# Interface mutations in a minibinder against a bacterial CASTOR ACT domain

An exposed β-strand poses a double chemical problem: a binder has to satisfy its backbone hydrogen-bonding groups while also matching the side chains around it. On this target, a bacterial CASTOR ACT domain-containing protein, those side chains include aromatic rings, small polar groups and acids. All structures are models, and whether a mutation strengthens, weakens or maintains binding is decided by calculation, without measurement.

Target sequence: MRMTLAVHTRQYSIHSFNPSAPIPSKVFAEEVYFICKTEEGLTLVVSSELALDSLEQETNWSCLEVLGPLGFSLTGILSKIASTLADVQISIFALSSFDTDYILVKKDCLQNAMTALKKAGYKIIESK

Starting minibinder, 90 residues: GAADEPRRVTIELNASPRRGDPPIVLDRTFEVTDRKERTRFRSRGRDYSVDVQIVRRAGYPVLHVVIRDADGRELMEFQVPPDERFHLQN

Computed backbone of the complex, before any changes:
């Protein structure tokens, strides 16, 4: 059985802030977001449609949604996807929402990522 | 309310806290509540702890995850929507 990934038109932006910066409260209302803080900085990942006043941002992240049968475990699948893309030197973020996982790749890597995933046996469809 | 029920959350982490550090690897399921729960784990021969908790931010429930080294130093702190699964690979 073959796992399916859906390519979304929605894009995500990665924002950088000082480590002590307050987190804009509107981020928590988003269905999908990621916040990571280390001593070196504060990183927020949100839809490109959400405007944030950040020190730096990367707006060029494309989104693949992991589609699976009901009850299908994604734990080992995400590790396999990450390894497949690492073999072709493509970095990812994987983000969770209530019912699904999203895999973010840089926009200019999307076609190469789709090619590598198809080669590894994944089906790729476009999401409307 | 309904947020009082424990949630089962699987955390899959394969990420470096700083550029050049070896990744911290964690693949584990937690029962997460509004109380902070600390679990110890090993990754690549090193000891760490992870705190997991559902917290409130601007009225929304948020999964809050903090990774510390053996000395208690905070290495990584995450806040994400609460879900059955949290995954980070960098």
């Amino acid at each position: 059985m073959r796992m399916t990934l859906a390519v979304h038109t929605r894009q995500y932006s990665i924002h950088s802030f000082n480590p002590s910066a307050p987190i804009p409260s509107k981020v928590f209302a988003e269905e999908v977001y990621f916040i990571c803080k280390t001593e070196e900085g504060l990183t927020l990942v949100v839809s490109s449609e959400l405007a944030l006043d950040s020190l730096e941002q990367e707006t060029n992240w494309s989104c693949l949604e992991v589609l699976g049968p009901l009850g299908f475990s994604l734990t080992g699948i995400l590790s396999k996807i990450a390894s497949t893309l690492a073999d072709v030197q493509i970095s990812i973020f994987a983000l969770s929402s209530f019912d699904t996982d999203y895999i973010l790749v840089k926009k200019d890597c999307l076609q190469n990522a789709m090619t590598a995933l198809k080669k590894a046996g994944y089906k790729i469809i476009e999401s409307k | 309310g309904a947020a009082d029920e424990p949630r089962r959350v699987t955390i899959e982490l394969n990420a470096s806290p700083r550029r050049g550090d070896p990744p911290i690897v964690l693949d584990r399921t937690f029962e997460v509540t509004d109380r902070k729960e600390r679990t110890r784990f090993r990754s690549r021969g090193r000891d760490y702890s992870v705190d997991v908790q559902i917290v409130r931010r601007a009225g929304y429930p948020v999964l809050h995850v903090v990774i510390r080294d053996a000395d208690g130093r905070e290495l990584m702190e995450f806040q994400v929507p609460p879900d059955e699964r949290f995954h980070l690979q960098n």

In the starting design, binder strand 6 pairs with the target strand at I35 and K37. Binder R57, Y60 and V62 gather around target F28, while binder F78, V80, F86 and L88 contact target F34. Binder loops reach target E39 and E40 on one flank and S96 to F98 on the other. Each mutant is built from the current lead, initially the starting design, and compared with it.

## 1. L75Q

L75Q makes predicted binding much weaker. Binder L75, in strand 6, only grazes target K37 and T38, and the mutant cannot be placed reliably on the target. So slight a contact does not explain the loss, although a polar amide may disturb the binder's own packing.

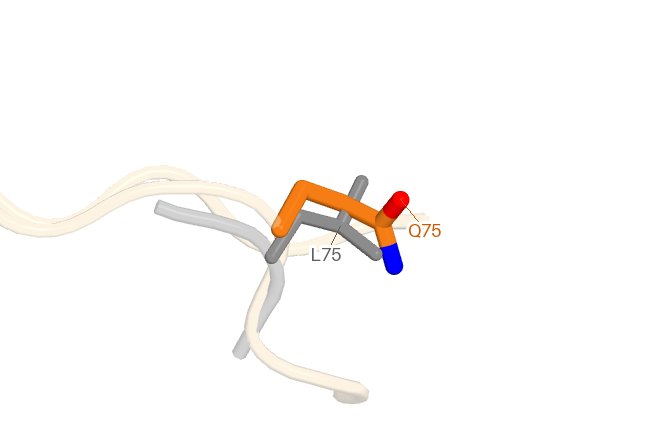
L75Q on the earlier pose, with the old side chain gray and the new one orange; target residues, blue in the close-ups, are too distant to appear here. Only one of the repeated predictions is pictured each time, with dashes for its possible hydrogen bonds; some don't hold up in repeat predictions, and the text doesn't count them.

## 2. R73L

R73L brings a large predicted loss. Binder R73 forms a salt bridge from its loop to target E39. Leucine cannot pair with a carboxylate, and the mutant has no dependable binding geometry, which suggests that the charge pair helps anchor this flank.

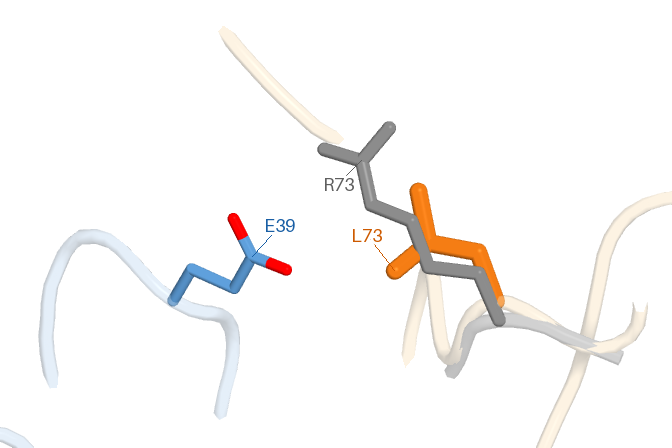
R73L on the earlier pose, with target E39.

## 3. Y60F + L88V

The Y60F + L88V mutant is a far poorer predicted binder. Binder Y60, in strand 5, rests against target F28 and A29, and L88, in strand 7, against target F34. The mutations remove a hydroxyl and shorten a hydrophobic side chain, leaving the pose uncertain. This pair alone cannot show which change is responsible.

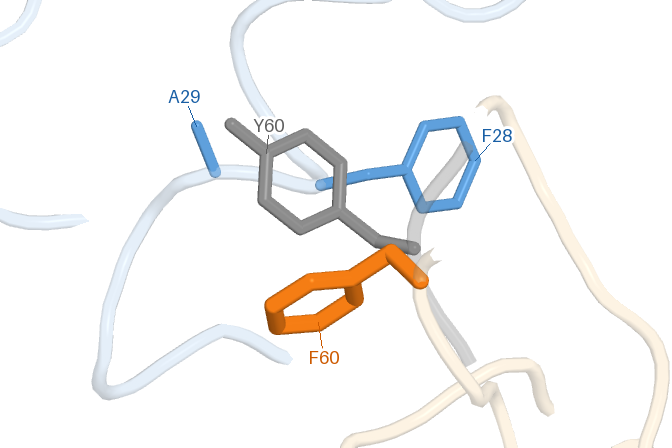
Y60F on the earlier pose, with target F28 and A29.

## 4. R85S + H87F

R85S + H87F is markedly inferior by the score. In strand 7, binder R85 hydrogen-bonds to target T75 and, through its backbone, to S96, while H87 lies against target L78. Serine lacks the reach of arginine, and phenylalanine lacks the polar nitrogens of histidine. Either change could account for the absence of a well-defined complex.

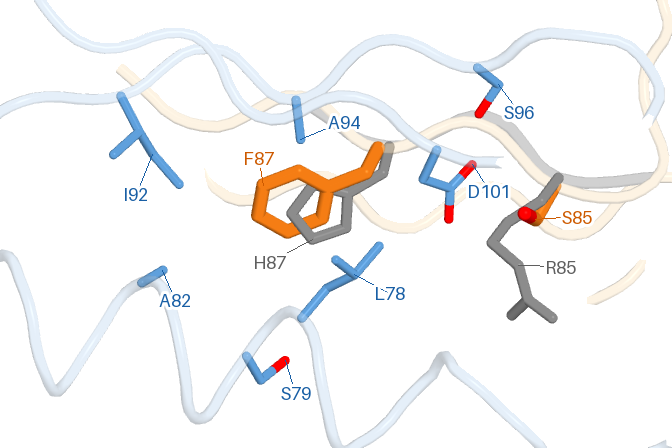
R85S + H87F on the earlier pose, with target residues including L78, S96 and D101.

## 5. M76N + E77I

With M76N + E77I, the design is expected to be a much weaker binder. Both positions are in strand 6, where M76 brushes target C36, K37 and T38, and E77 pairs backbone to backbone with K37. No reliable pose emerges. Isoleucine could make the same backbone bond, so the cause may lie in the side chains, perhaps the low strand propensity of asparagine or the loss of an acid near target K37.

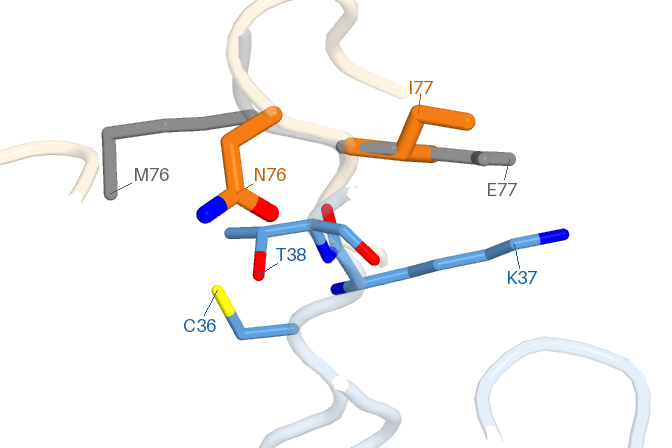
M76N + E77I on the earlier pose, with target C36, K37 and T38.

## 6. R73P + P81G

Predicted binding is far weaker for R73P + P81G, whose placement on the target is unresolved. The mutations remove the salt bridge to target E39 and the proline ring that sits against target Y33. The result is consistent with a need for charge at binder position 73, as R73L suggests, but glycine could also loosen the loop after strand 6.

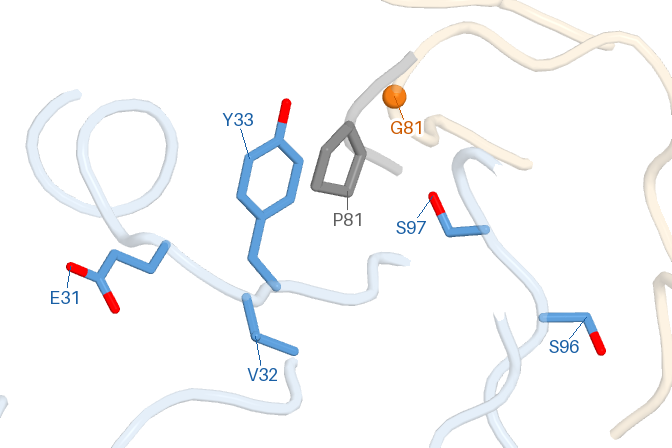
P81G, with target residues including E31, V32 and Y33.

## 7. Y60F

Y60F alone gives a large predicted loss. Phenylalanine keeps the ring that meets target F28 and A29, yet the mutant has no trustworthy pose. The hydroxyl therefore appears to matter, although no hydrogen bond to the target explains why. This mutation could account for the result of mutant 3, leaving the effect of L88V unknown.

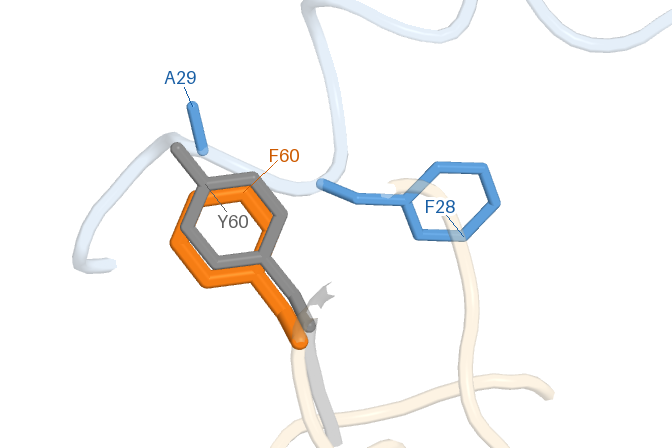
Y60F on the earlier pose, with target F28 and A29.

## 8. D27N

D27N is a much poorer predicted binder. Binder D27, in strand 2, makes no consistent contact with the target, but exchanging its carboxylate for an amide leaves the complex ill-defined. The interface contacts offer no explanation, and an effect within the binder is possible.

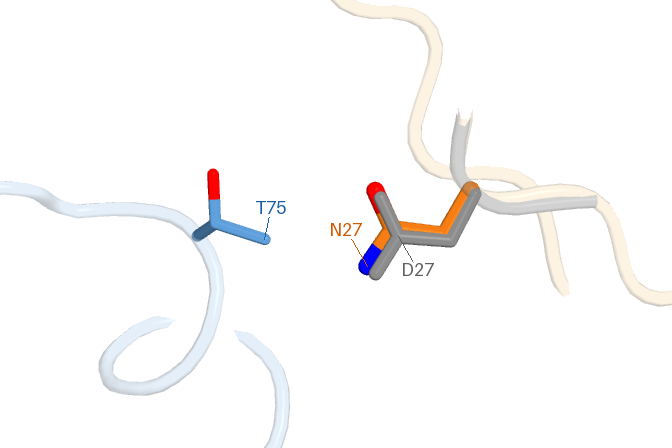
D27N on the earlier pose, with target T75.

## 9. D83M

D83M yields a predicted gain and becomes the current lead. Binder D83 lies in a loop against target S96, S97 and F98. Methionine keeps the contacts with both serines, and neighboring binder E84 now meets F98. A flexible, uncharged side chain plausibly suits this patch because it avoids the cost of stripping water from a carboxylate that has no salt-bridge partner.

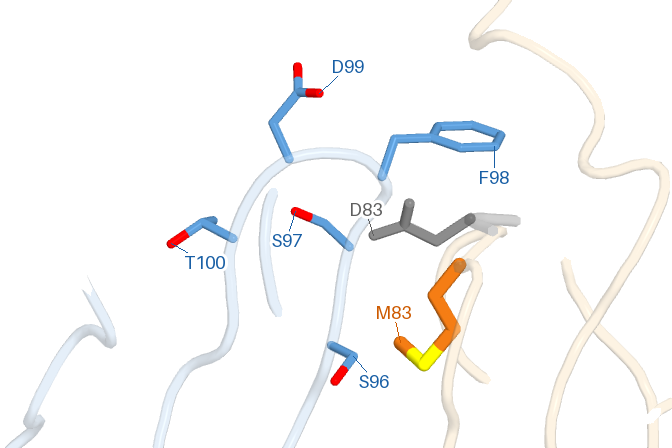
D83M, with target S96, S97, F98, D99 and T100.

## 10. A2L + Q79L

A2L + Q79L leaves predicted binding about the same, and neither mutation is carried forward at this step. Binder position 2 stays clear of the target with either residue. In strand 6, L79 preserves the backbone bond and side-chain contact that Q79 makes with target I35, and also reaches target F28. Leucine matches these hydrophobic neighbors, but the added contact brings no net benefit in this mutant.

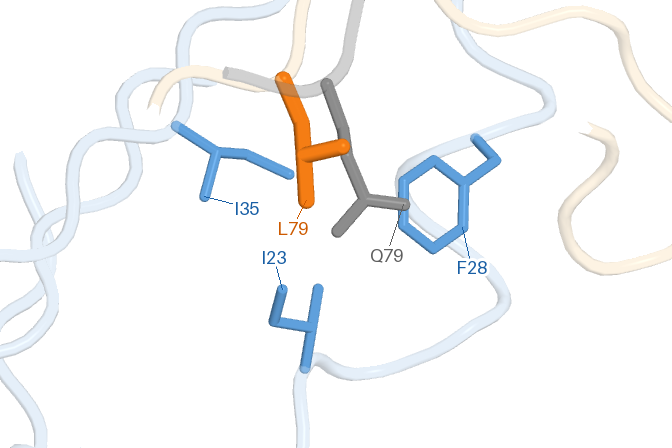
Q79L, with target I23, F28 and I35.

## 11. A58T

A58T is far inferior by the score. Binder A58, in a loop, only skims target S25. Threonine makes fuller contact with it, and binder V80 gains a backbone hydrogen bond to target Y33. These additions do not explain the loss. One possibility is that a β-branched side chain strains the loop between R57 and Y60, both of which contact target F28.

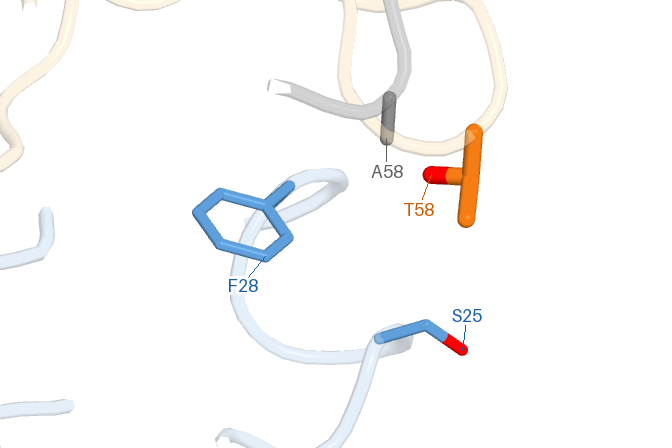
A58T, with target S25 and F28.

## 12. A58T + F86Q

A58T + F86Q is expected to be a far weaker binder. Alongside the threonine near target S25, it replaces binder F86, a strand 7 ring lying against target F34, with a polar amide. Unlike A58T alone, the pair has no reliable pose, which hints that losing the ring adds to the disruption.

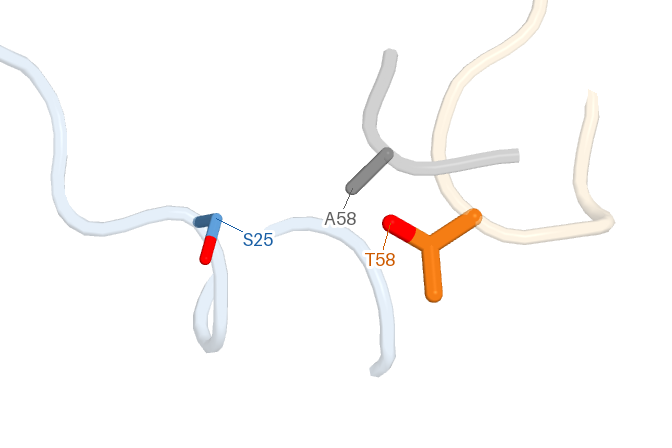
A58T on the earlier pose, with target S25.

## 13. F86Q

F86Q by itself also makes predicted binding much weaker, again without a settled placement on the target. Glutamine cannot reproduce the aromatic contact with target F34. In the current lead, which has glutamine at binder position 79, that contact appears to be important.

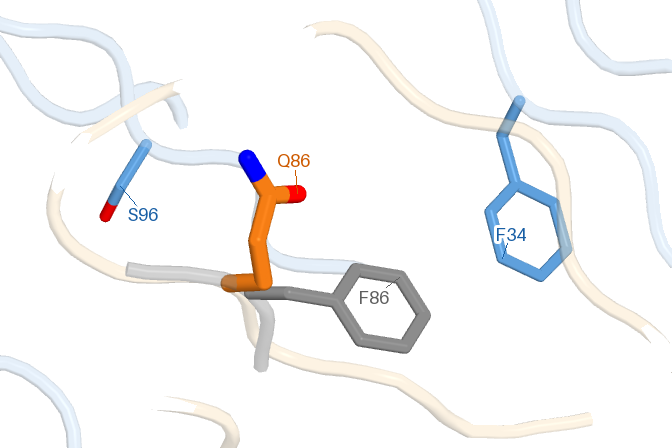
F86Q on the earlier pose, with target F34 and S96.

## 14. E84G

E84G is about level with the current lead by the score and is not retained. The binder loop gives up the contact between E84 and target F98, while G84 forms a backbone-to-backbone hydrogen bond with target S96. The flexibility of glycine may permit a trade of roughly equal value.

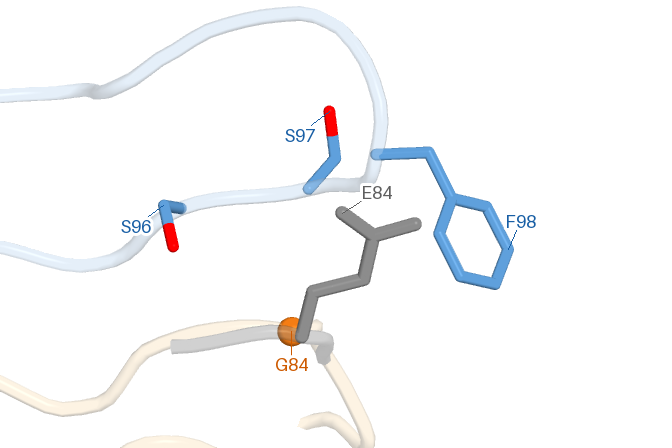
E84G, with target S96, S97 and F98.

## 15. Q79L + F86Q

Q79L + F86Q is a better predicted binder and becomes the current lead, with D83M still in place. Binder L79 again contacts target F28 and I35 while keeping the strand pairing. Q86 leaves target F34 and only grazes S96, and binder L88 loses its contact with F34 as well. Binder H87 gains a backbone hydrogen bond to target S96, and R19 gains one to target E40. M83 takes over the contact with target F98 from E84.

Neither mutation can take the credit alone, since F86Q by itself gives a large predicted loss and Q79L, paired with A2L, gives no change. A reasonable inference is that leucine secures the hydrophobic center well enough for strand 7 to give up F34 and settle against S96.

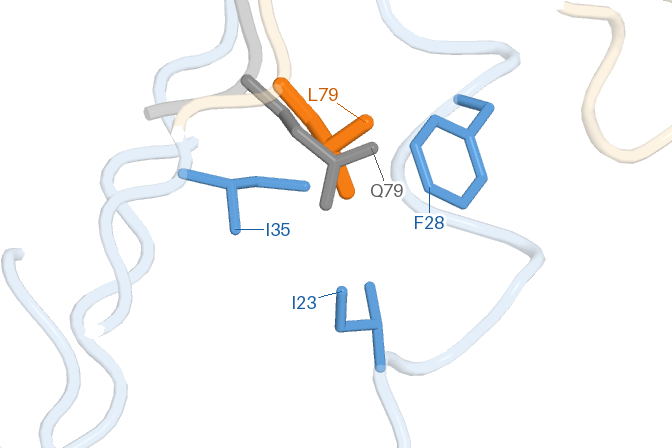
Q79L, with target I23, F28 and I35.

## 16. L75F + L79I

L75F + L79I produces a large predicted loss. The binder shifts on the target, and F75 loses the light contacts that L75 makes with target K37, T38 and E39. I79 leaves target F28 and I35, including the backbone bond, and merely brushes G68 and P69. The salt bridge from binder R73 to target E39 disappears, as do the contacts of R18 with E39 and E40. Either the bulkier ring or the altered branching could unseat strand 6.

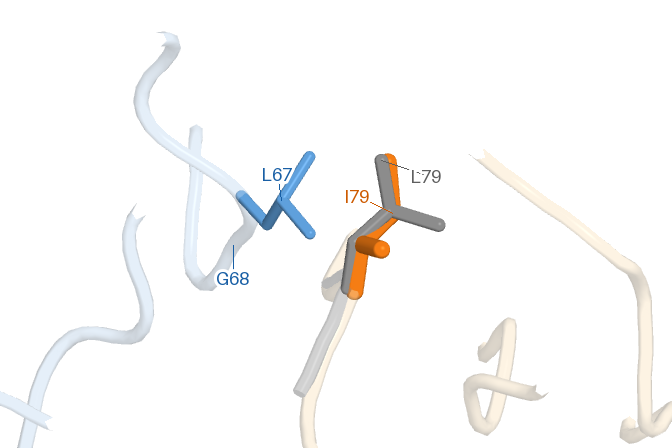
L79I, with the earlier binder laid onto the new pose beside target L67 and G68.

## 17. H87Y

H87Y makes the design a much poorer predicted binder, with no dependable pose. In the current lead, binder H87 lies against target L78 and D101, hydrogen-bonds to D101 and bonds through its backbone to S96. Tyrosine is longer and places its polar group differently, so it probably cannot fit the same space while satisfying D101. The mutant containing H87F agrees with a preference for histidine, although it also carries R85S.

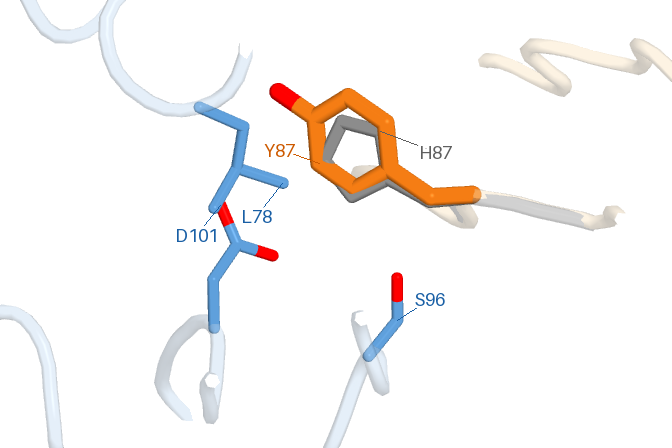
H87Y on the earlier pose, with target L78, S96 and D101.

## The final design

The best design overall is mutant 15, which carries Q79L + D83M + F86Q. Its predicted binding is much stronger than that of the starting design, and its interface is modelled with confidence.

Final sequence: GAADEPRRVTIELNASPRRGDPPIVLDRTFEVTDRKERTRFRSRGRDYSVDVQIVRRAGYPVLHVVIRDADGRELMEFLVPPMERQHLQN

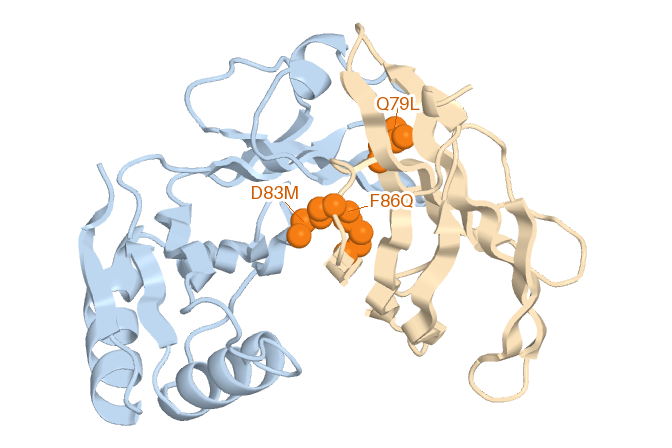
The final complex, with the target pale blue, the binder pale orange and the side chains that differ from the start shown as orange spheres.

## What the target wants from a binder

The predictions favor a binder strand that pairs with target I35 and K37, here through the backbones of L79 and E77, with hydrophobic side chains around it. Binder F78 and V80 cover target F34, P81 meets Y33, and R57, Y60, V62 and L79 surround F28. Position 60 favors tyrosine over phenylalanine. Glutamine at position 86 is favorable only in combination with leucine at 79; with Q79, the aromatic ring is preferred.

On the acidic flank, the models favor positive charge, with binder R18 and R73 forming salt bridges to target E39. On the other flank, they favor methionine over aspartate at position 83, against target S97 and F98. Binder R85 and H87 offer backbone bonds to target S96, and the compact, polar ring of H87 suits L78 and D101.

The predictions argue against leucine at binder position 73, threonine at 58, glutamine at 75, tyrosine at 87 and asparagine at 27, and against combining L75F with L79I. They also caution against judging a mutation by its contacts alone: residues with little or no target contact can be sensitive, and an added contact need not strengthen predicted binding.